Student: The target is a bacterial helix-turn-helix protein: MPSTHILTQPQLDCLTSPIRLAIIQRLEIDSQATAREIAQRMGRPVTSLYHHLKQMEGIGLLRVVGERRGARRPEAIYAMVADQLSSSAAVRTEEGRRTYARAALRVAEAGARAVSAAIEGGTPRFEGDQRTLAARFHVVRADAAKLARINRALNALEEALYQDCEAGEEILLTVLLAPQG

The starting minibinder is: SIRKILTEMFKLYYKIYIEIQKQGNNSKEIKEYYKSFKKLLDVDDEIKENPKKAKKLLKELYKDATKLEKIAKDNKKIVKLLKEVKKLIKKLLQ

Structure prediction before any mutation:
């Protein structure tokens, strides 16, 4: 059974950083990785990640689960402290709700930047079942039955995202759902 | 190094959080803690790209740590941890 860690307020505040969010999402996919592996997959210098990983470990977001032989010294292998991280307790306080809103904005901004970078410097596919780029925005009326159907579709999407895949392109997918209030 | 000092400060701040949570009636401490920790996060964000701004934030962080120390004066563990934080802030300001 997958384990769940309920985020504390300092942990939630720490995760408003886009780089730390990206590290978490990489580890959700990889389960565990060294700093060098994370950096390689993100396309960033490993020196830009070391302090983030150590800070996240120091406040209980990550744990070191082993070592891998490195060129000069052993490399720590990082994993999330649980299989899943949950913000459920944080959204029950005013402080947590403010931080959650800020994190959601930064997630939206990361998605927008990824789309822009792909258009400007990549070779995205805009159509067909091999599409890698979409920018969709929907405003709809939903009664309870329709909302249930929407949420079932989102759950099915998550199942597809977590299916094992040994090869292929790395993609970023951002989904935000909110009432229009 | 600067990054090593910041990492130690993150660890100290989380220990302070844990000690505040152990107290009964901690509302003044926790509110001041959140303000201070967010400022530490701002220092971490700015220190590489905007060292002048980071220096200003570090001075403000020292004041925040002092205020929290006074609020939590009866908790010897929290006071000890904050004195360590203040030593590290001074190292970063050098």
């Amino acid at each position: 059974m997958p384990s769940t860690h309920i985020l504390t307020q300092p942990q939630l505040d720490c995760l408003t950083s886009p780089i730390r969010l990206a590290i978490i999402q990489r580890l959700e996919i990889d389960s565990q990785a060294t700093a060098r592996e994370i950096a390689q997959r993100m396309g960033r210098p490993v020196t830009s990640l070391y302090h983030h990983l150590k800070q996240m470990e120091g406040i209980g977001l990550l744990r070191v689960v082993g070592e891998r032989r490195g060129a000069r010294r052993p490399e720590a292998i990082y994993a999330m402290v649980a299989d899943q991280l949950s913000s459920s307790a944080a959204v029950r306080t005013e402080e947590g709700r403010r931080t959650y809103a800020r994190a959601a904005l930064r997630v939206a901004e990361a998605g927008a930047r990824a789309v822009s970078a792909a258009i400007e410097g990549g070779t995205p596919r805009f159509e067909g079942d091999q599409r890698t780029l979409a920018a969709r925005f929907h405003v709809v009326r939903a009664d309870a039955a329709k909302l249930a159907r929407i949420n079932r579709a989102l759950n099915a999407l998550e199942e597809a995202l977590y299916q094992d895949c040994e090869a292929g392109e790395e993609i970023l997918l951002t989904v935000l759902l909110a009432p229009q209030g | 190094s600067i990054r090593k000092i910041l990492t130690e400060m993150f660890k100290l701040y989380y220990k302070i959080y844990i000690e505040i949570q152990k107290q009964g009636n901690n509302s003044k401490e926790i509110k001041e803690y959140y303000k201070s920790f967010k400022k530490l996060l701002d220092v971490d964000d700015e220190i590489k790209e905007n060292p002048k701004k980071a220096k200003k934030l570090l001075k403000e962080l020292y004041k925040d740590a002092t205020k929290l120390e006074k609020i939590a004066k009866d908790n010897k563990k929290i006071v000890k941890l904050l004195k360590e934080v203040k030593k590290l802030i001074k190292k970063l300001l050098q």

Tutor: Every structure and change in binding we discuss is predicted, not measured.

Student: Is D44S in the binder a good idea or a bad idea for binding?

Tutor: Bad idea; predicted binding drops. D44, on the binder's second helix, forms a salt bridge with target R20 and a hydrogen bond to target Q55. Serine keeps the hydrogen bond but has no charge to offer, which probably explains the loss.

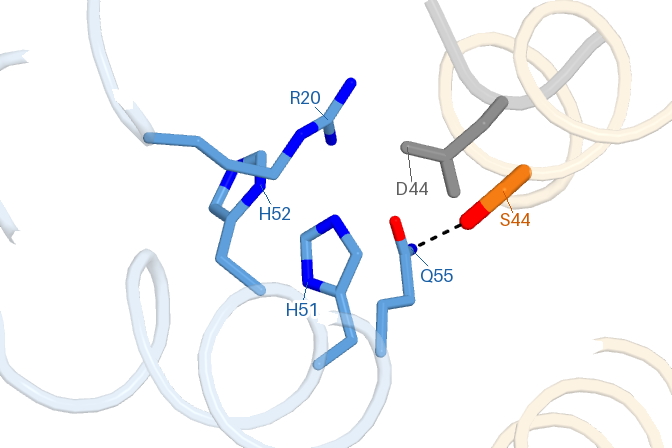
D44S near target R20 and Q55, with the old side chain gray, the new one orange and target residues blue. Throughout, dashed lines are the polar contacts of just the one model drawn; only those that persist from model to model count as bonds in the text.

Student: Is D44L something I'd regret ordering?

Tutor: Probably; modelled binding gets worse. Leucine rests against target Q55 but makes neither the salt bridge nor the hydrogen bond. A new contact between binder F10 and target C14 apparently cannot compensate.

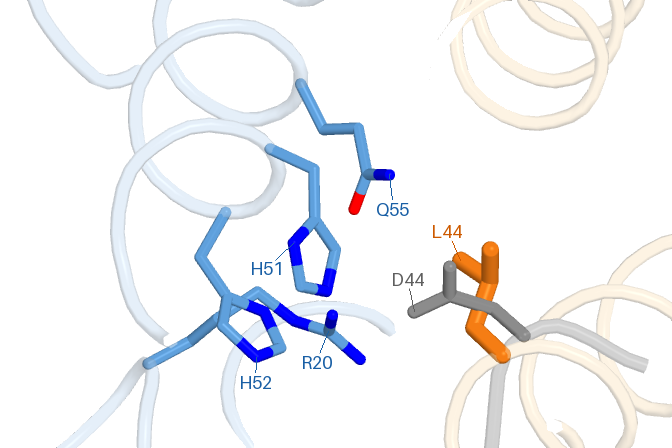
D44L beside target R20, H51, H52 and Q55.

Student: Would R3Y count as an affinity-maturing substitution?

Tutor: Yes, predicted affinity rises, and this mutant becomes the running best. Position 3, on the binder's first helix, lies against target H51 before and after. An aromatic ring may fit against histidine better than a flexible, charged arginine does.

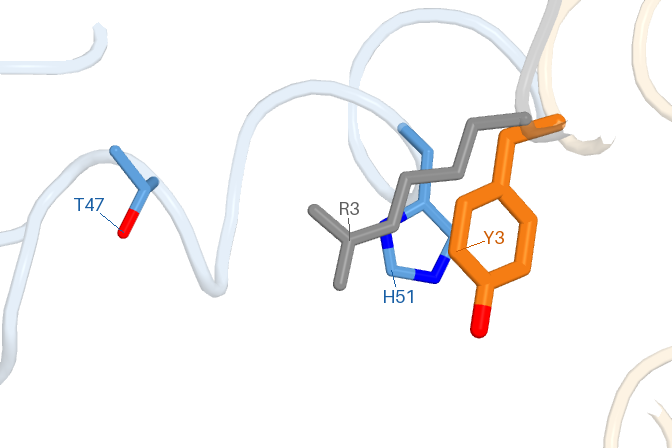
R3Y with target T47 and H51.

Student: What does T7I do to the strength of the complex?

Tutor: Nothing notable in the prediction, so T7 stays. This first-helix threonine touches target K54 and Q55. Isoleucine keeps K54 and trades Q55 for target H51, while binder F10 picks up target R20. The exchanges seem to balance.

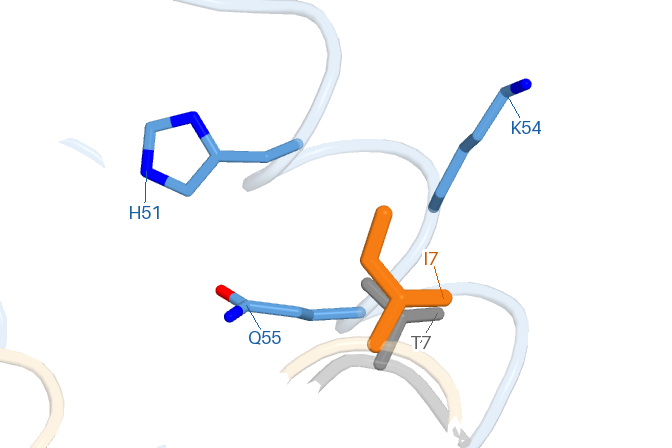
T7I among target H51, K54 and Q55.

Student: How does F10M affect the thermodynamic favourability of binding?

Tutor: It is predicted to go up, so M10 joins Y3 in the running best. On the first helix, phenylalanine touches target Q55 and I59, whereas methionine keeps only Q55. The contacts don't explain the gain, though a flexible hydrophobic chain may settle in more easily than a rigid ring.

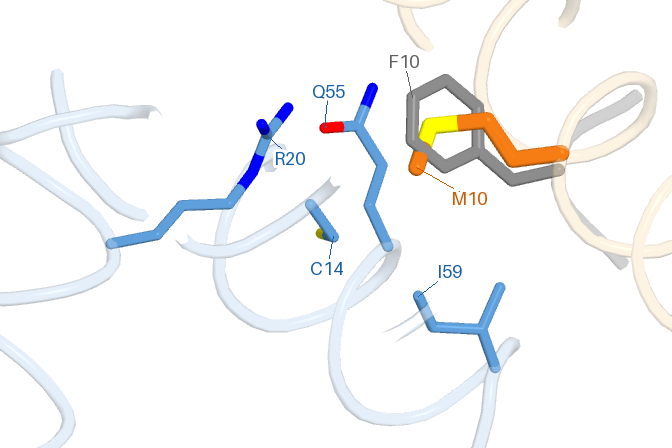
F10M with target C14, R20, Q55 and I59.

Student: Does L41F improve binding to the target?

Tutor: No, it makes computed binding worse. L41, on the second helix, sits against target D13 and C14. Phenylalanine keeps both and reaches target R20, but binder F37 loses touch with D13. The larger ring may crowd its neighbours, so an added contact need not help.

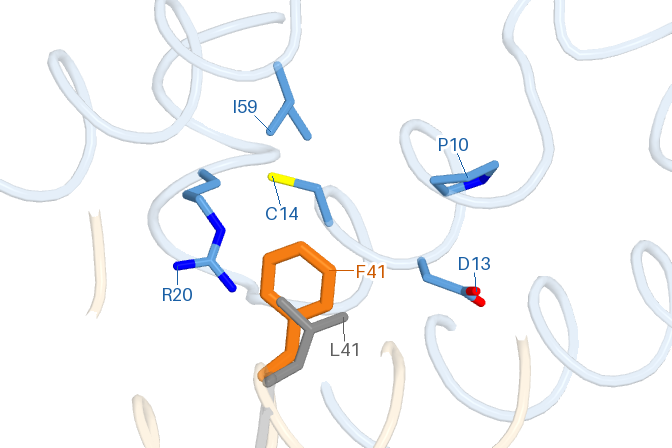
L41F near target D13, C14 and R20.

Student: What about D44L now that Y3 and M10 are in place: good idea or bad?

Tutor: Bad idea; predicted binding drops here too. The salt bridge to target R20 and hydrogen bond to target Q55 again give way to simple contact with Q55. Together with the serine mutant, this suggests that the negative charge matters.

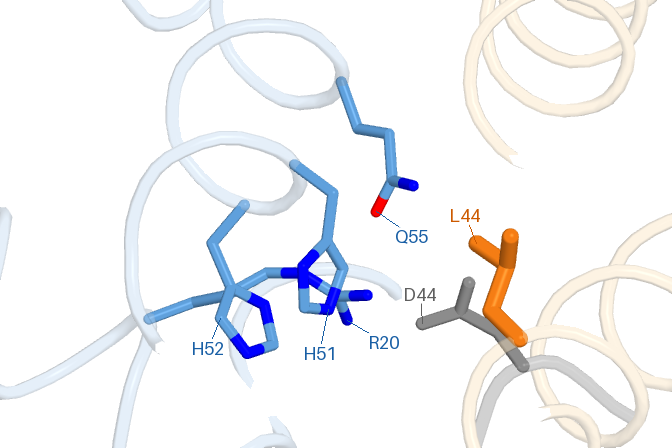
D44L in the running best, near target R20 and Q55.

Student: Would I regret ordering F37Y?

Tutor: Not really; expected binding is about the same, and F37 stays. Either ring, on the second helix, lies against target P10 and D13. Tyrosine adds a hydrogen bond to the P10 backbone, but binder L41 loses target C14, and binder K38 comes near the like-charged target R98. These effects may cancel.

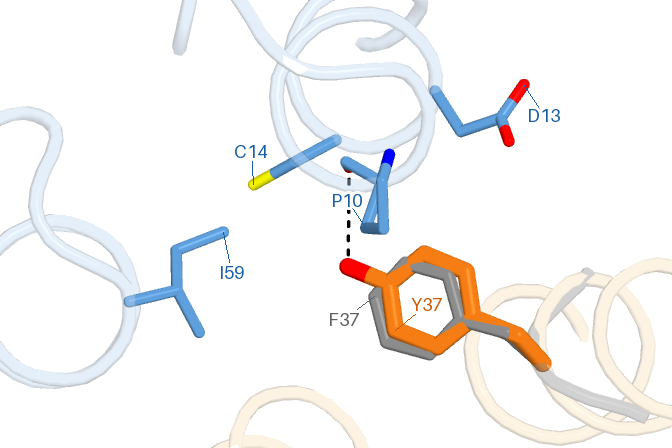
F37Y with target P10, D13 and C14.

Student: Would D45S be considered affinity-maturing?

Tutor: No, predicted affinity stays flat, and D45 is kept. This second-helix aspartate forms a salt bridge with target R106, while serine makes no lasting contact. That bridge seems to add little, perhaps because water satisfies the charges about as well.

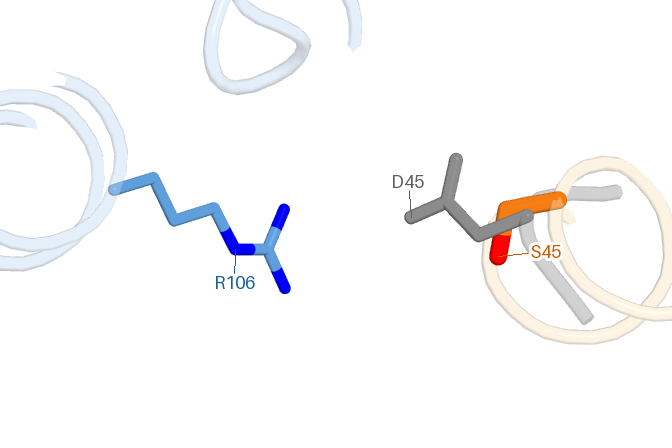
D45S and target R106.

Student: What does Y14R do to the strength of the complex?

Tutor: It weakens the modelled complex greatly. Y14, on the first helix, hydrogen-bonds to target T8 and Q11 and nestles against target P10, Q11 and I59. Arginine loses those bonds and touches only target I59 and G60. Nearby contacts shift too, with binder T7 leaving target Q55. The tyrosine looks like an anchor.

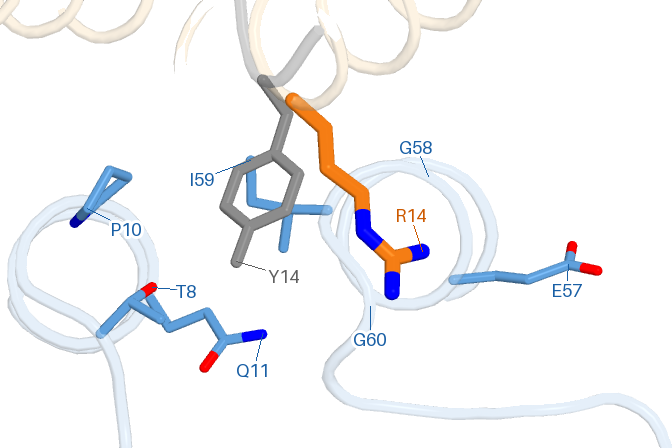
Y14R among target T8, P10, Q11, I59 and G60.

Student: How is the favourability of binding affected by Y14W?

Tutor: It goes down in the prediction. Tryptophan preserves the contacts with target P10, Q11 and I59, but not the hydrogen bonds to target T8 and Q11. An aromatic surface alone seems insufficient, which points to a role for tyrosine's hydroxyl.

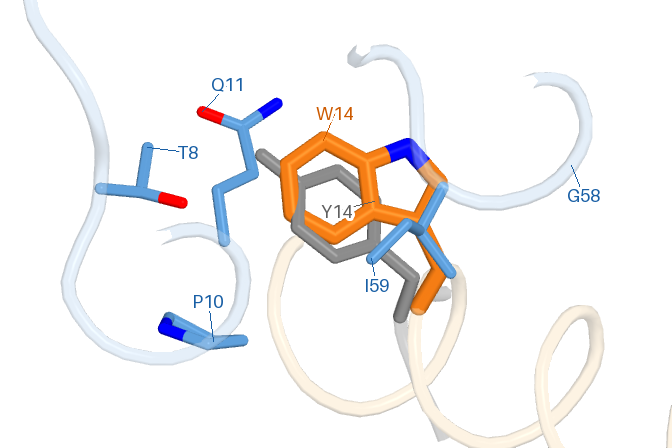
Y14W with target T8, P10, Q11 and I59.

Student: Does K38P improve binding?

Tutor: No, it is predicted to make binding worse. Binder K38 forms a salt bridge with target E95, whereas proline only grazes target D13 and R102. Binder T7 gains a hydrogen bond to target Q55, evidently not enough. Proline may also distort the second helix, so the lost charge need not be the whole cause.

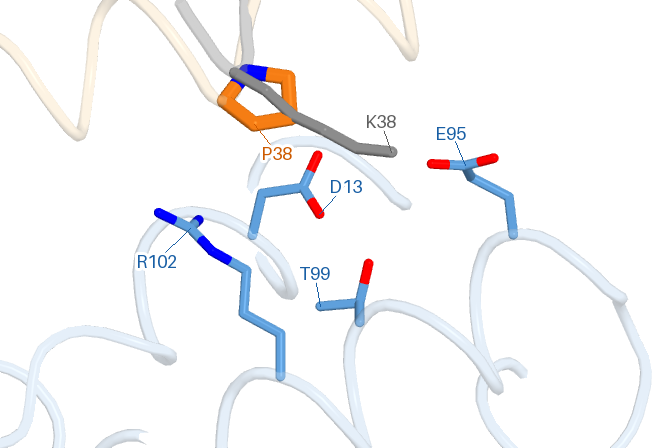
K38P near target D13, E95 and R102.

Student: And Y3I, good idea or bad idea?

Tutor: Bad idea; computed binding drops sharply. Isoleucine still touches target H51, but its branched chain lacks the flat face that tyrosine can lay against histidine. Binder K38 also ends up near the positive target R98. Either could contribute, though the contacts hardly explain so large a fall.

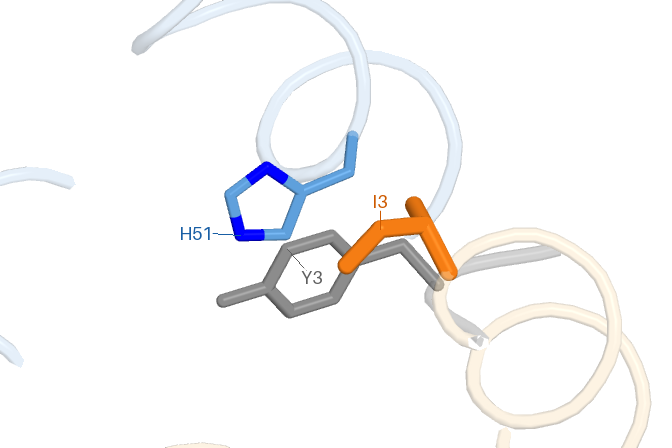
Y3I beside target H51.

Student: Is D42A something I'd regret ordering?

Tutor: Not really; predicted binding is essentially unchanged, and the running best keeps D42. Alanine removes this second-helix residue's salt bridge with target R102 and finds no stable partner. As at binder position 45, the bridge appears dispensable when removed alone.

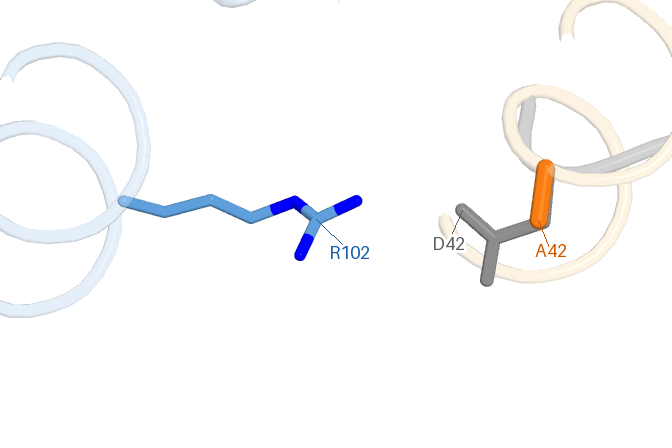
D42A and target R102.

Student: Would Y14L mature affinity?

Tutor: No, it severely erodes predicted affinity. Leucine keeps target I59 but gives up target T8, P10 and Q11, and binder T7 loses target K54. Tryptophan does less harm while keeping the ring contacts, so both tyrosine's ring and its hydroxyl probably count.

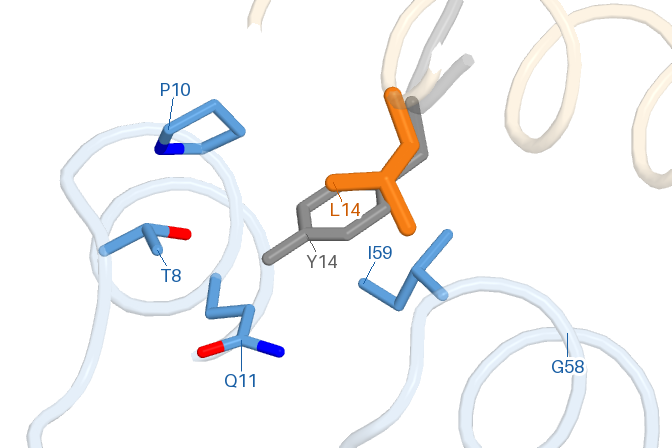
Y14L with target T8, P10, Q11 and I59.

Student: What does M10Q do to the strength of the complex?

Tutor: It is expected to weaken it a great deal. Both side chains touch target Q55, so the contacts offer no explanation. Glutamine is similar in size but polar, and burying its amide without a partner could be costly. That would fit phenylalanine also being workable here.

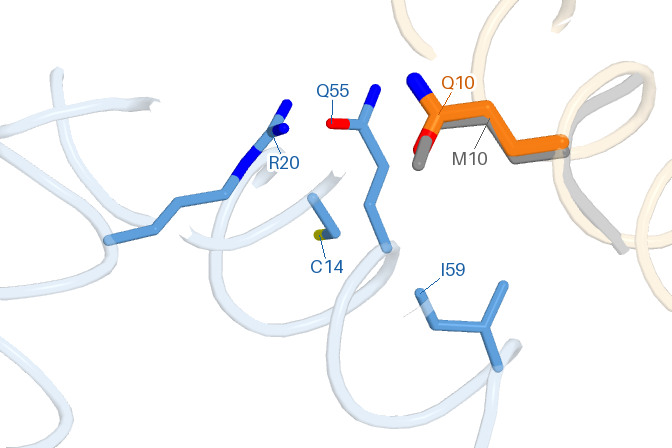
M10Q among target C14, R20, Q55 and I59.

Student: How does Y3T affect the thermodynamic favourability of binding?

Tutor: Computed favourability goes down. Threonine touches target H51, as arginine, isoleucine and tyrosine do, so tyrosine's advantage plausibly comes from its ring. Why threonine costs less than isoleucine is unclear from that shared contact.

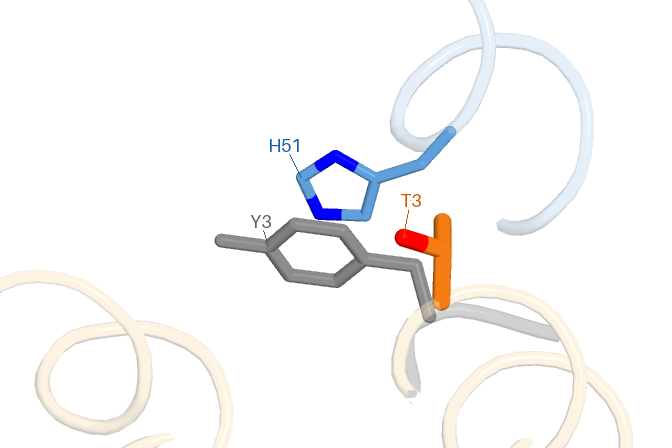
Y3T beside target H51.

Student: Does L6F improve binding to the target?

Tutor: No, predicted binding gets worse. L6, on the first helix, only brushes target Q55, and phenylalanine makes just glancing contact with target H51 and Q55. It may add bulk without a snug fit, but these contacts don't establish the cause.

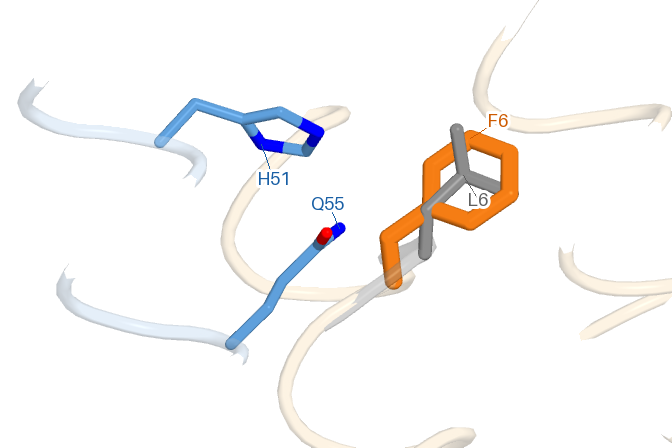
L6F near target H51 and Q55.

Student: Which design comes out best overall?

Tutor: The one carrying R3Y and F10M, which has a confidently modelled interface and is predicted to bind far better than the start: SIYKILTEMMKLYYKIYIEIQKQGNNSKEIKEYYKSFKKLLDVDDEIKENPKKAKKLLKELYKDATKLEKIAKDNKKIVKLLKEVKKLIKKLLQ

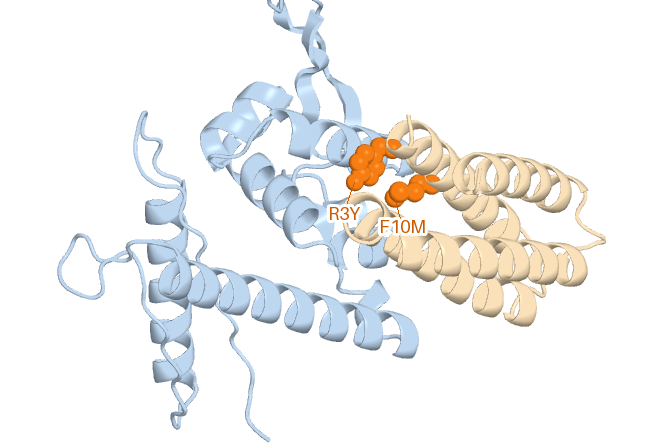
The whole final complex, with the target pale blue, the binder pale orange and the side chains changed by R3Y and F10M as orange spheres.

Student: So what does this target want from a binder?

Tutor: On the binder's first helix, the predictions favor tyrosine at 14, with its ring against target P10, Q11 and I59 and hydrogen bonds to target T8 and Q11. They also favor tyrosine at 3, against target H51, and a flexible hydrophobic methionine at 10, by target Q55.

On the second helix, they favor aspartate at 44 for target R20 and Q55, leucine over phenylalanine at 41, and lysine over proline at 38, opposite target E95. Binder positions 7, 37, 42 and 45 each tolerate the one substitution tried, so not every salt bridge or hydrogen bond appears equally valuable.

The largest predicted penalties come from arginine or leucine at 14, glutamine at 10 and isoleucine at 3. Avoid those first, along with losing the charge at 44, putting proline at 38, or adding phenylalanine's bulk at 6 or 41.